# Editing an antibody Fv against a DUF167 domain-containing protein

Target, a DUF167 domain-containing protein from Hyphomicrobiales: MAGLVLSVRLTPKAAQDRLDCASLEEGGAWRLKARVRAVPEDGKANAALVRLIAEELGVPKSAVGLDAGSRSREKRVRIETTPDRLEHALERLRRLSSAEEREPMRRR

Starting Fv, numbered sequentially along VH and along VL: VH: EVQLVQSGAEVKKPGESLKISCKGSGYKFTISAIGWVRQMPGKGLEWMGIIYPLFGFTRYSPSFQGQVTISADKSISTAYLQWSSLKASDTAMYYCARPQELYDPEWFWGQGTLVTVSS VL: DIQMTQSPSSLSASVGDRVTITCRASQSDGSSINWYQQKPGKAPKLLIYATSNLASGVPSRFSGSGSGTDFTLTISSLQPEDFATYYCQQSKSAPWTFGQGTKVEVK

This is the structural model for those sequences.
């Protein structure tokens, strides 16, 4: 098994679901922003975040764990999966970080 | 098991170029960082820099910025340390190391490559 | 960058002695200090990771502790194979800087 930790700034009640602004920090941790349409109540924004990460990084939802945060907008997300799937997820994160321009992801 | 196997000892003259290697096995090379450490004769361990092979992203300690080049070839699971023009002061033992990961917190080290630069 | 200052730089000890080596970080490192043993001509051997965790195959006479900026490696009863040089290392984030080393010599 292999894994990584994401530090996610979550914006609920956004106009769309998307991941933005991935950057690799020192020590191998990733920082990114996420927007979800879901409201922050009853765990709805958290569930939407888990689905969005799983879909965009190409991992099963069961591979995505959400740690309890001290603040509602700052989330620590843990991914535990196979090394091959983690490589694919890291490639997707790299594409987000290599985009110098701020383009919204297009989703159907 | 994680193994890091380095290229053999080198004897060089000042001004010559050199590229030494570190081949990783027993893990997925591309998702891990590889770093380089210098140890001058009778001296301590000095961190030189790191590469993340999947991205080609490198970071150098300030003392080594511009002095060496760190690179990797993902297709053969190999990291490199390279000088364009060696100096006698480059005489040292050089280690590669794989730092901790989320599900493997231990560091793994290559056996070392002795580089001797003398007239 | 976090500088690591080790003390003492050397010490003399006998088999059976309790040996303590300290390491100070220039700023708080949390729980991310490694300790290594090195013998001449050999690669460093990891003893302790994340301040207090014993590495695989390392004897239980080695232990690590500390917090904030002050960290300690302890050998509870020195053995003949423990005469070596010891290094601390900041391992939270690159650059993963080392202390200058502590040589443990035969009394």
């Amino acid at each position: 098994m292999a894994g990584l930790v994401l530090s996610v700034r979550l914006t609920p009640k956004a106009a769309q679901d998307r991941l933005d602004c991935a950057s690799l920090e020192e020590g191998g941790a990733w920082r990114l922003k996420a927007r979800v349409r879901a409201v922050p109540e009853d765990g709805k924004a958290n569930a939407a975040l888990v689905r969005l990460i799983a879909e965009e990084l190409g991992v099963p939802k069961s591979a995505v764990g959400l740690d309890a945060g001290s603040r509602s907008r700052e989330k620590r997300v843990r991914i535990e999966t196979t090394p091959d799937r983690l490589e694919h997820a890291l490639e997707r994160l790299r594409r987000l970080s290599s985009a110098e321009e701020r383009e919204p992801m297009r989703r159907r | 098991e994680v193994q890091l196997v380095q290229s053999g000892a080198e004897v060089k003259k000042p001004g010559e170029s050199l590229k030494i290697s570190c081949k990783g096995s027993g893990y997925k090379f591309t998702i891990s960082a590889i770093g380089w450490v210098r140890q001058m004769p009778g001296k301590g361990l000095e961190w030189m820099g790191i590469i993340y092979p999947l991205f080609g992203f490198t970071r150098y300690s300030p003392s080594f910025q511009g002095q060496v080049t760190i690179s990797a070839d993902k297709s053969i699971s190999t990291a490199y340390l390279q000088w364009s023009s060696l100096k006698a002061s480059d005489t040292a033992m050089y280690y590669c190391a794989r730092p901790q990961e989320l599900y493997d917190p231990e560091w793994f080290w290559g056996q070392g490559t002795l580089v001797t630069v003398s007239s | 960058d976090i500088q690591m200052t080790q003390s003492p730089s050397s010490l003399s000890a006998s088999v059976g002695d309790r040996v303590t080596i300290t390491c100070r970080a220039s700023q708080s490192d949390g729980s991310s200090i490694n300790w290594y043993q090195q013998k001449p001509g050999k690669a460093p051997k990891l003893l302790i990771y994340a301040t207090s965790n014993l590495a695989s195959g390392v004897p239980s006479r080695f232990s690590g502790s500390g917090s904030g900026t002050d960290f300690t490696l302890t050998i509870s009863s020195l053995q003949p194979e423990d005469f070596a040089t010891y290094y601390c290392q900041q391992s939270k984030s690159a650059p993963w800087t080392f202390g200058q080393g502590t040589k443990v010599e035969v009394k």

All structures and effects on binding described here are inferred computationally, not measured.

## VH Leu55, VH Ile57 and VL Glu30

The first candidate has leucine in place of VH Phe55, isoleucine in place of VH Phe57 and glutamate in place of VL Gly30. Of the old residues, only Phe55, in CDR-H2, steadily touches the target, at Leu24, Trp30, Leu90 and Arg94.

The predicted effect on binding is favorable, and this becomes the best design so far. Leu55 keeps the contacts with Trp30, Leu90 and Arg94, Ile57 takes over Leu24, and VL Glu30 makes no lasting contact. Aliphatic side chains may fit this largely nonpolar patch better than rings, though no edit is tested alone.

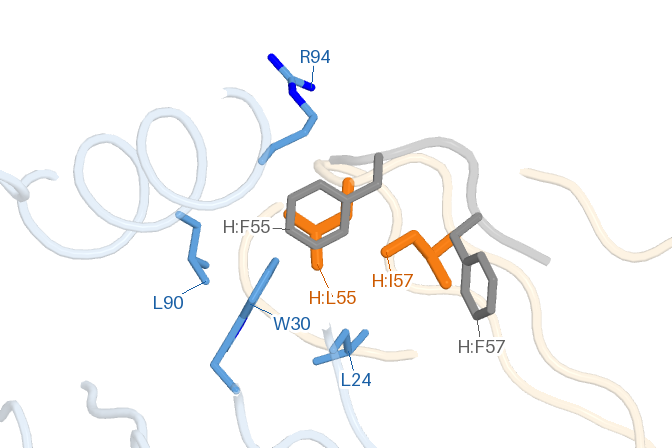
VH Leu55 and Ile57 (orange) and the phenylalanines they replace (gray) are shown with target Leu24, Trp30, Leu90 and Arg94 (blue). Each close-up shows one of several predicted models, with close polar atoms joined by dashes; a bond that most other predictions lack is treated as absent in the text.

## VH His102

This candidate has histidine in place of VH Leu102, a CDR-H3 residue lying against target Gly3, Leu4 and Val5.

Think of the edit as a large downgrade to predicted binding; Leu102 stays. The variant cannot be placed reliably on the target, so its contacts are unknown. The polar imidazole may be a poor cover for this nonpolar stretch.

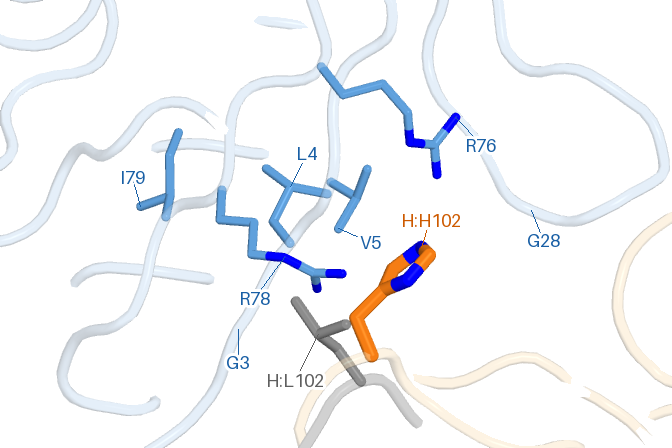
Histidine in place of VH Leu102 is shown with target Gly3, Leu4, Val5 and Arg78.

## VH Gln52 and VL Asn94

Here glutamine stands in place of VH Tyr52, which touches target Leu24 and Gly28, and asparagine in place of VL Ala94, which touches target Glu26.

If these edits are made, binding is likely to be better, and both are carried forward. The modelled pose shifts: Gln52 meets Leu90, Asn94 stays against Glu26, and VH Trp47, Ile50 and Leu55 gain target Glu26, Gly27 and Glu91, respectively. Removing the bulky ring may let the Fv settle differently, but the credit cannot be divided between the edits.

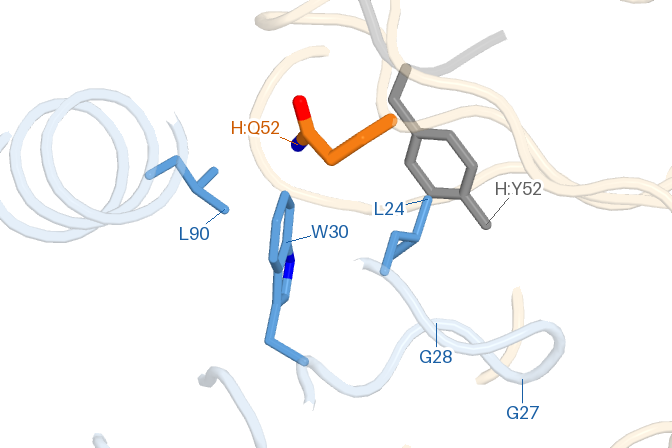
Glutamine in place of VH Tyr52 is shown with target Leu24, Gly28, Trp30 and Leu90.

## VH Gln101

The edit is glutamine in place of VH Glu101, which only grazes target Val5, Gly27, Gly28 and Arg78.

The variant's modelled grip neither tightens nor loosens, so Glu101 remains. Gln101 rests against Gly28 and hydrogen-bonds to its backbone. The bond may merely repay the cost of taking the amide out of water.

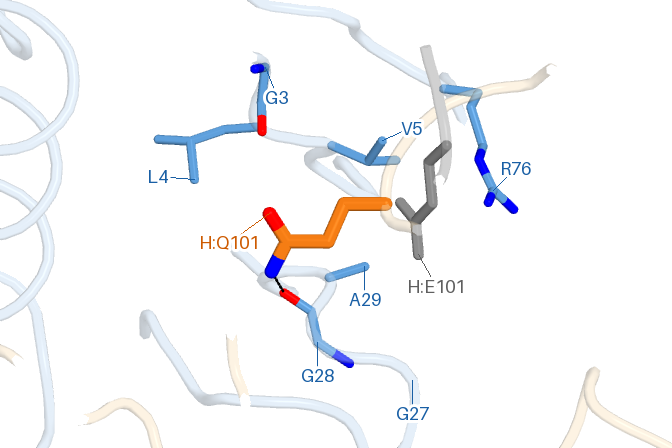
Glutamine in place of VH Glu101 is shown with target Val5, Gly27 and Gly28.

## VH Gln55 and VH Tyr59

This candidate has glutamine in place of VH Leu55 and tyrosine in place of VH Arg59. Leu55 contacts target Trp30, Leu90, Glu91 and Arg94, while Arg59 touches target Glu26 and hydrogen-bonds to the backbone of Leu24.

The effect on predicted binding is strongly detrimental, and neither edit is kept. Gln55 hydrogen-bonds to the Leu90 backbone but loses Glu91. Tyr59 still touches Glu26 but lacks the bond to Leu24. The cost could come from putting an amide on a nonpolar patch, from removing a positive charge near Glu26, or from both.

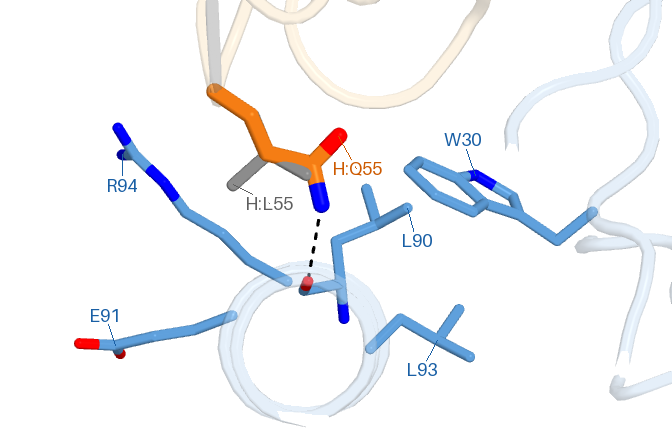
Glutamine in place of VH Leu55 is shown with target Trp30, Leu90, Glu91 and Arg94.

## VH Val55

The edit is valine in place of VH Leu55, which sits among target Trp30, Leu90, Glu91 and Arg94.

Think of it as a predicted upgrade to binding, giving a new best design so far. Val55 reaches the same residues, and VH Gln52 gains target Trp30. A compact nonpolar side chain may let CDR-H2 sit more snugly against the target's helix.

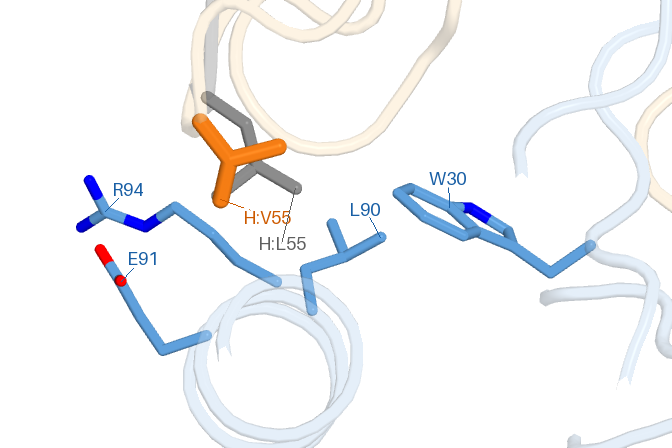
Valine in place of VH Leu55 is shown with target Trp30, Leu90, Glu91 and Arg94.

## VH Tyr102

Here tyrosine stands in place of VH Leu102, which now contacts target Gly3, Arg78 and Glu80.

With this edit, binding is likely to be comparable, and leucine is retained. Tyr102 covers the same residues. Since a large ring fits here, histidine's earlier penalty more plausibly reflects polarity than bulk.

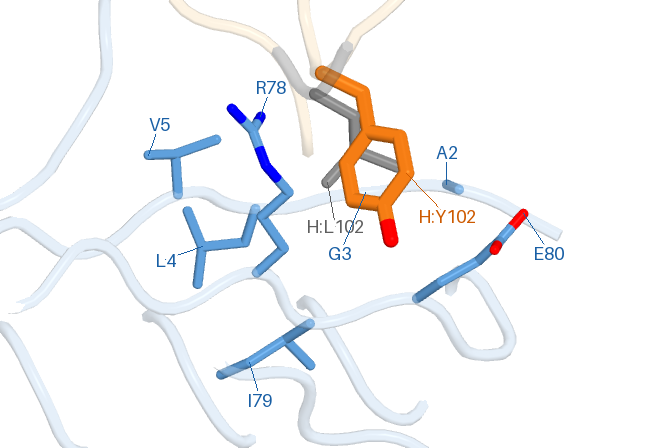
Tyrosine in place of VH Leu102 is shown with target Gly3, Arg78 and Glu80.

## VH Ser30

This candidate has serine in place of VH Thr30, a CDR-H1 residue that hydrogen-bonds to target Glu87.

The predicted grip is essentially unchanged, so Thr30 stays. Ser30 only brushes Glu87, while VH Ile31 gains target Leu90 and VH Arg59 regains target Glu26. Either the hydrogen bond contributes little or these contacts compensate.

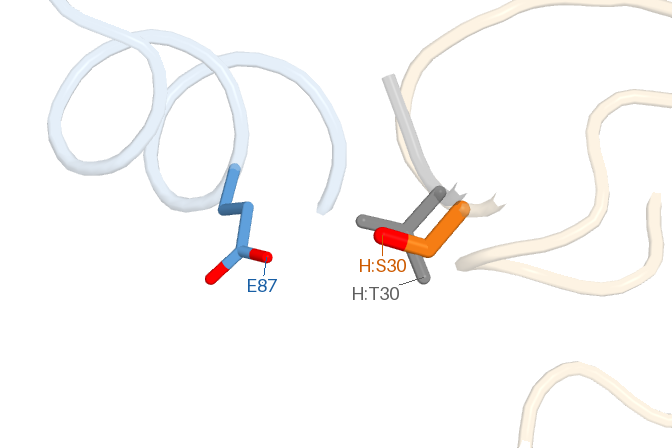
Serine in place of VH Thr30 is shown with target Glu87.

## VH Leu33

The edit is leucine in place of VH Ala33, which makes only glancing contact with target Gly28.

The computed effect on binding is favorable, and the candidate becomes the best design so far. Leu33 lies against both Leu24 and Gly28, although VH Ile57 gives up Leu24 and VH Ile50 gives up target Gly27. The longer nonpolar side chain probably fills space that alanine leaves empty.

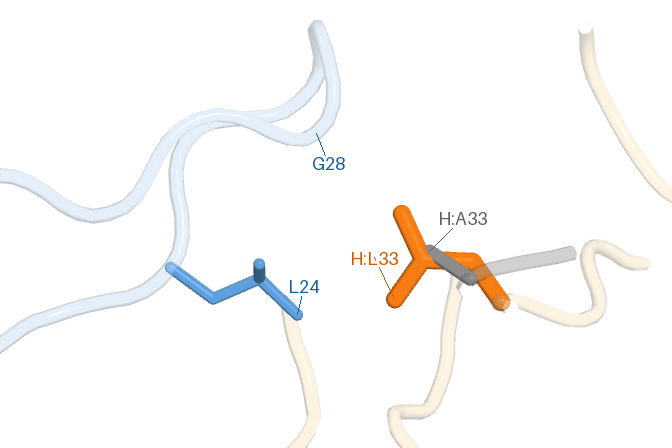
Leucine in place of VH Ala33 is shown with target Leu24 and Gly28.

## VH Ala30, VH Tyr57 and VH Glu102

This candidate has alanine in place of VH Thr30, tyrosine in place of VH Ile57 and glutamate in place of VH Leu102. On the target, Thr30 bonds to Glu87, Ile57 touches Trp30 and Arg94, and Leu102 touches Gly3, Arg78 and Glu80.

The set amounts to a major downgrade to predicted binding and is discarded. No dependable bound arrangement emerges. Glu102 would bring a negative charge near Glu80, Tyr57 could crowd Trp30, and Ala30 lacks a hydroxyl, but none can be singled out.

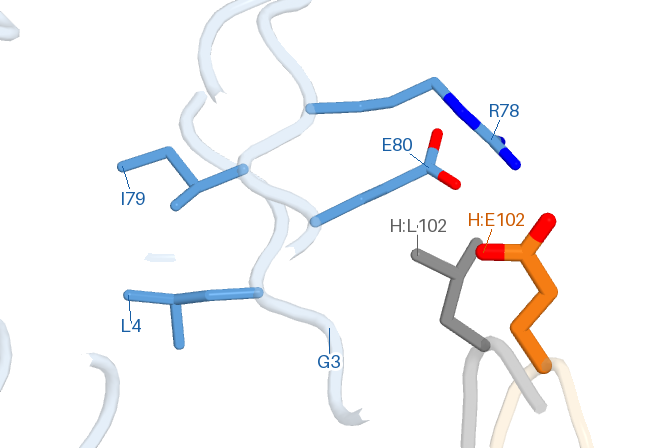
Glutamate in place of VH Leu102, overlaid on the earlier design's pose, is shown with target Gly3, Arg78 and Glu80.

## VH His103

Here histidine stands in place of VH Tyr103, which covers target Met1, Ala2, Gly3 and Glu80 and hydrogen-bonds to Glu80.

If this edit is made, binding is expected to be similar; Tyr103 is kept. His103 loses Ala2 and Gly3 but holds Met1 and the bond to Glu80. A ring that can donate a hydrogen bond appears sufficient.

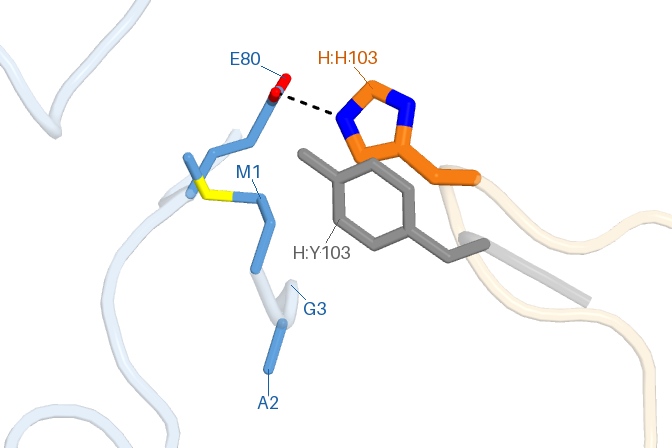
Histidine in place of VH Tyr103 is shown with target Met1, Ala2, Gly3 and Glu80.

## VH Ile30, VH Arg33 and VH Asn58

The edits are isoleucine in place of VH Thr30, arginine in place of VH Leu33 and asparagine in place of VH Thr58. Thr30 bonds to target Glu87, Leu33 touches target Leu24 and Gly28, and Thr58 has no consistent partner.

The modelled grip loosens sharply, and the edits are dropped. Ile30 touches Glu87 without a hydrogen bond, Arg33 bonds to the Gly28 backbone but leaves Leu24, and Asn58 just skims Leu24. VH Tyr103 also loses its bond to target Glu80. Placing a charge at the nonpolar site of Leu33 is a plausible cause, though it is not isolated.

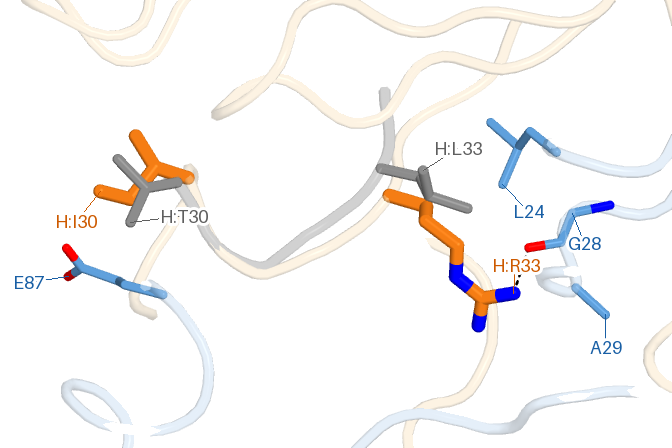
Arginine in place of VH Leu33 and isoleucine in place of VH Thr30 are shown with target Leu24, Gly28 and Glu87.

## VL Asn93

This candidate has asparagine in place of VL Ser93, a CDR-L3 residue lightly touching target Glu26 and Gly27.

The predicted effect on binding is neutral, and serine remains. Asn93 only grazes Gly27, suggesting that this position is too peripheral for a modest polar exchange to matter.

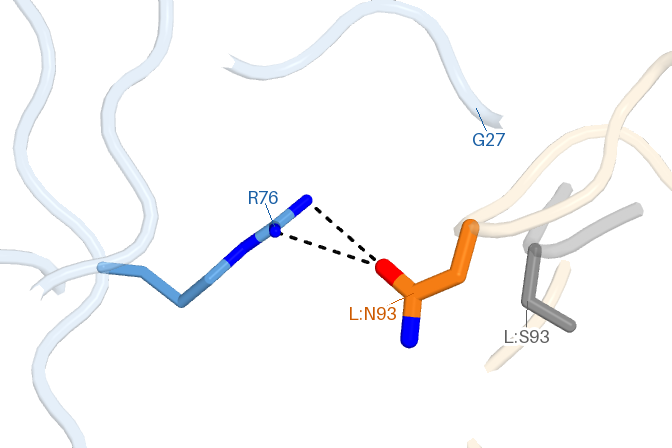
Asparagine in place of VL Ser93 is shown with target Gly27 and Arg76.

## VH Val57, VH Asp103 and VL Tyr94

The edits are valine in place of VH Ile57, aspartate in place of VH Tyr103 and tyrosine in place of VL Asn94. On the target, Ile57 touches Trp30 and Arg94, Tyr103 covers the N-terminus and bonds to Glu80, and Asn94 bonds to Glu26.

Think of the combination as a steep downgrade to predicted binding; it is not adopted. Val57 trades Arg94 for Leu24, Asp103 sits close to the like-charged Glu80, and Tyr94 touches Gly27 without bonding to Glu26. Repulsion and lost hydrogen bonds probably contribute, in unknown proportions.

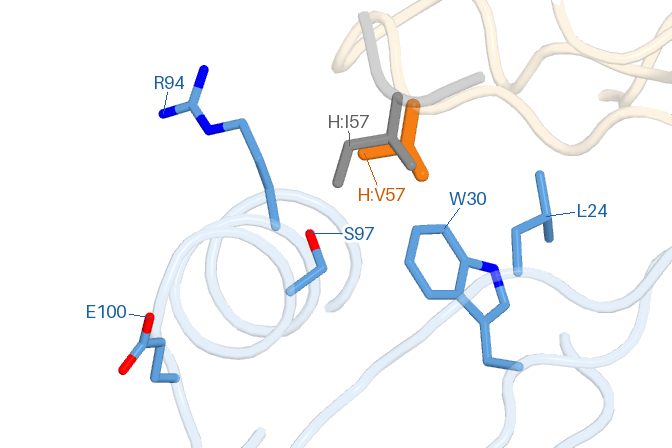
Valine in place of VH Ile57 is shown with target Leu24, Trp30 and Arg94.

## VH Gln54 and VL Ala95

Here glutamine stands in place of VH Leu54, which contacts target Glu87 and Leu90, and alanine in place of VL Pro95, which contacts target Gly27.

If these edits are made, binding is likely to be much poorer, so neither is kept. The complex has no well-defined predicted geometry. Glutamine may cover Leu90 poorly, or losing proline may disturb the shape of CDR-L3.

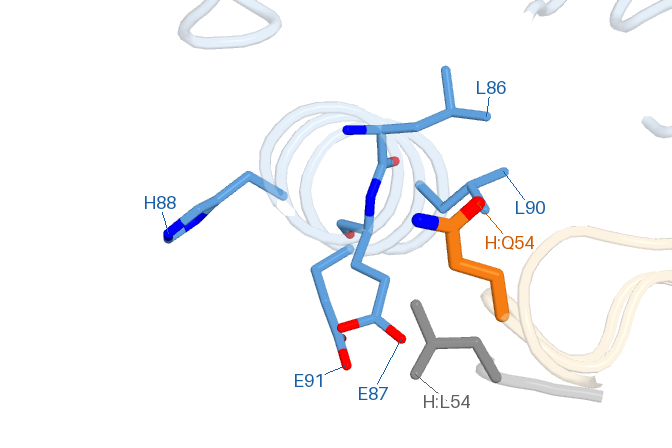
Glutamine in place of VH Leu54, overlaid on the earlier design's pose, is shown with target Glu87, Leu90 and Glu91.

## The resulting design

The best design overall is the VH Leu33 candidate: VH: EVQLVQSGAEVKKPGESLKISCKGSGYKFTISLIGWVRQMPGKGLEWMGIIQPLVGITRYSPSFQGQVTISADKSISTAYLQWSSLKASDTAMYYCARPQELYDPEWFWGQGTLVTVSS VL: DIQMTQSPSSLSASVGDRVTITCRASQSDESSINWYQQKPGKAPKLLIYATSNLASGVPSRFSGSGSGTDFTLTISSLQPEDFATYYCQQSKSNPWTFGQGTKVEVK

It differs from the start by VH Leu33, Gln52, Val55 and Ile57 and VL Glu30 and Asn94. It is predicted to bind far better, and its interface is modelled with confidence.

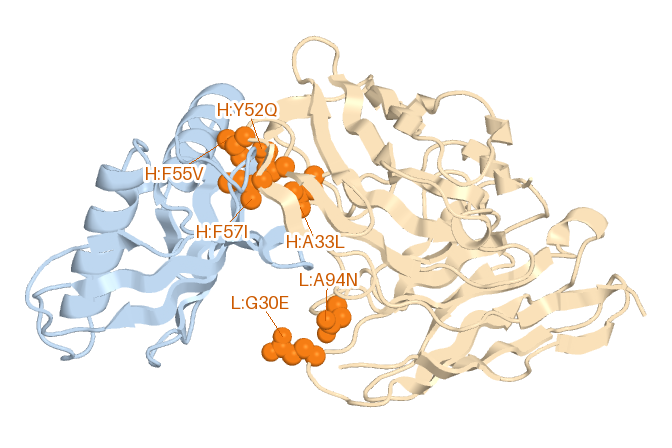
The whole final complex is shown with the target pale blue, the binder pale orange and side chains that differ from the start as orange spheres.

## What this target wants from a binder

The predictions favor aliphatic side chains over target Leu24, Trp30 and the helix face around Leu90, supplied by VH Leu33, Leu54, Val55 and Ile57, with Gln52 alongside. The best-supported choices, each tested alone, are leucine over alanine at VH 33 and valine over leucine at VH 55.

Near target Gly3, Arg78 and Glu80, they favor leucine or tyrosine at VH 102 and a hydrogen-bonding ring, tyrosine or histidine, at VH 103. Polar partners complete the modelled interface: VH Lys28 forms a salt bridge with target Glu87, VH Thr30 hydrogen-bonds to it (serine is tolerated), VH Arg59 bonds to the target Leu24 backbone, and VL Asn94 bonds to target Glu26.

The predictions disfavor histidine at VH 102. On the weaker evidence of combined edits, they also argue against acidic residues at VH 102 and 103, and against polar or charged residues at VH 33, 54 and 55, even where these add a backbone hydrogen bond.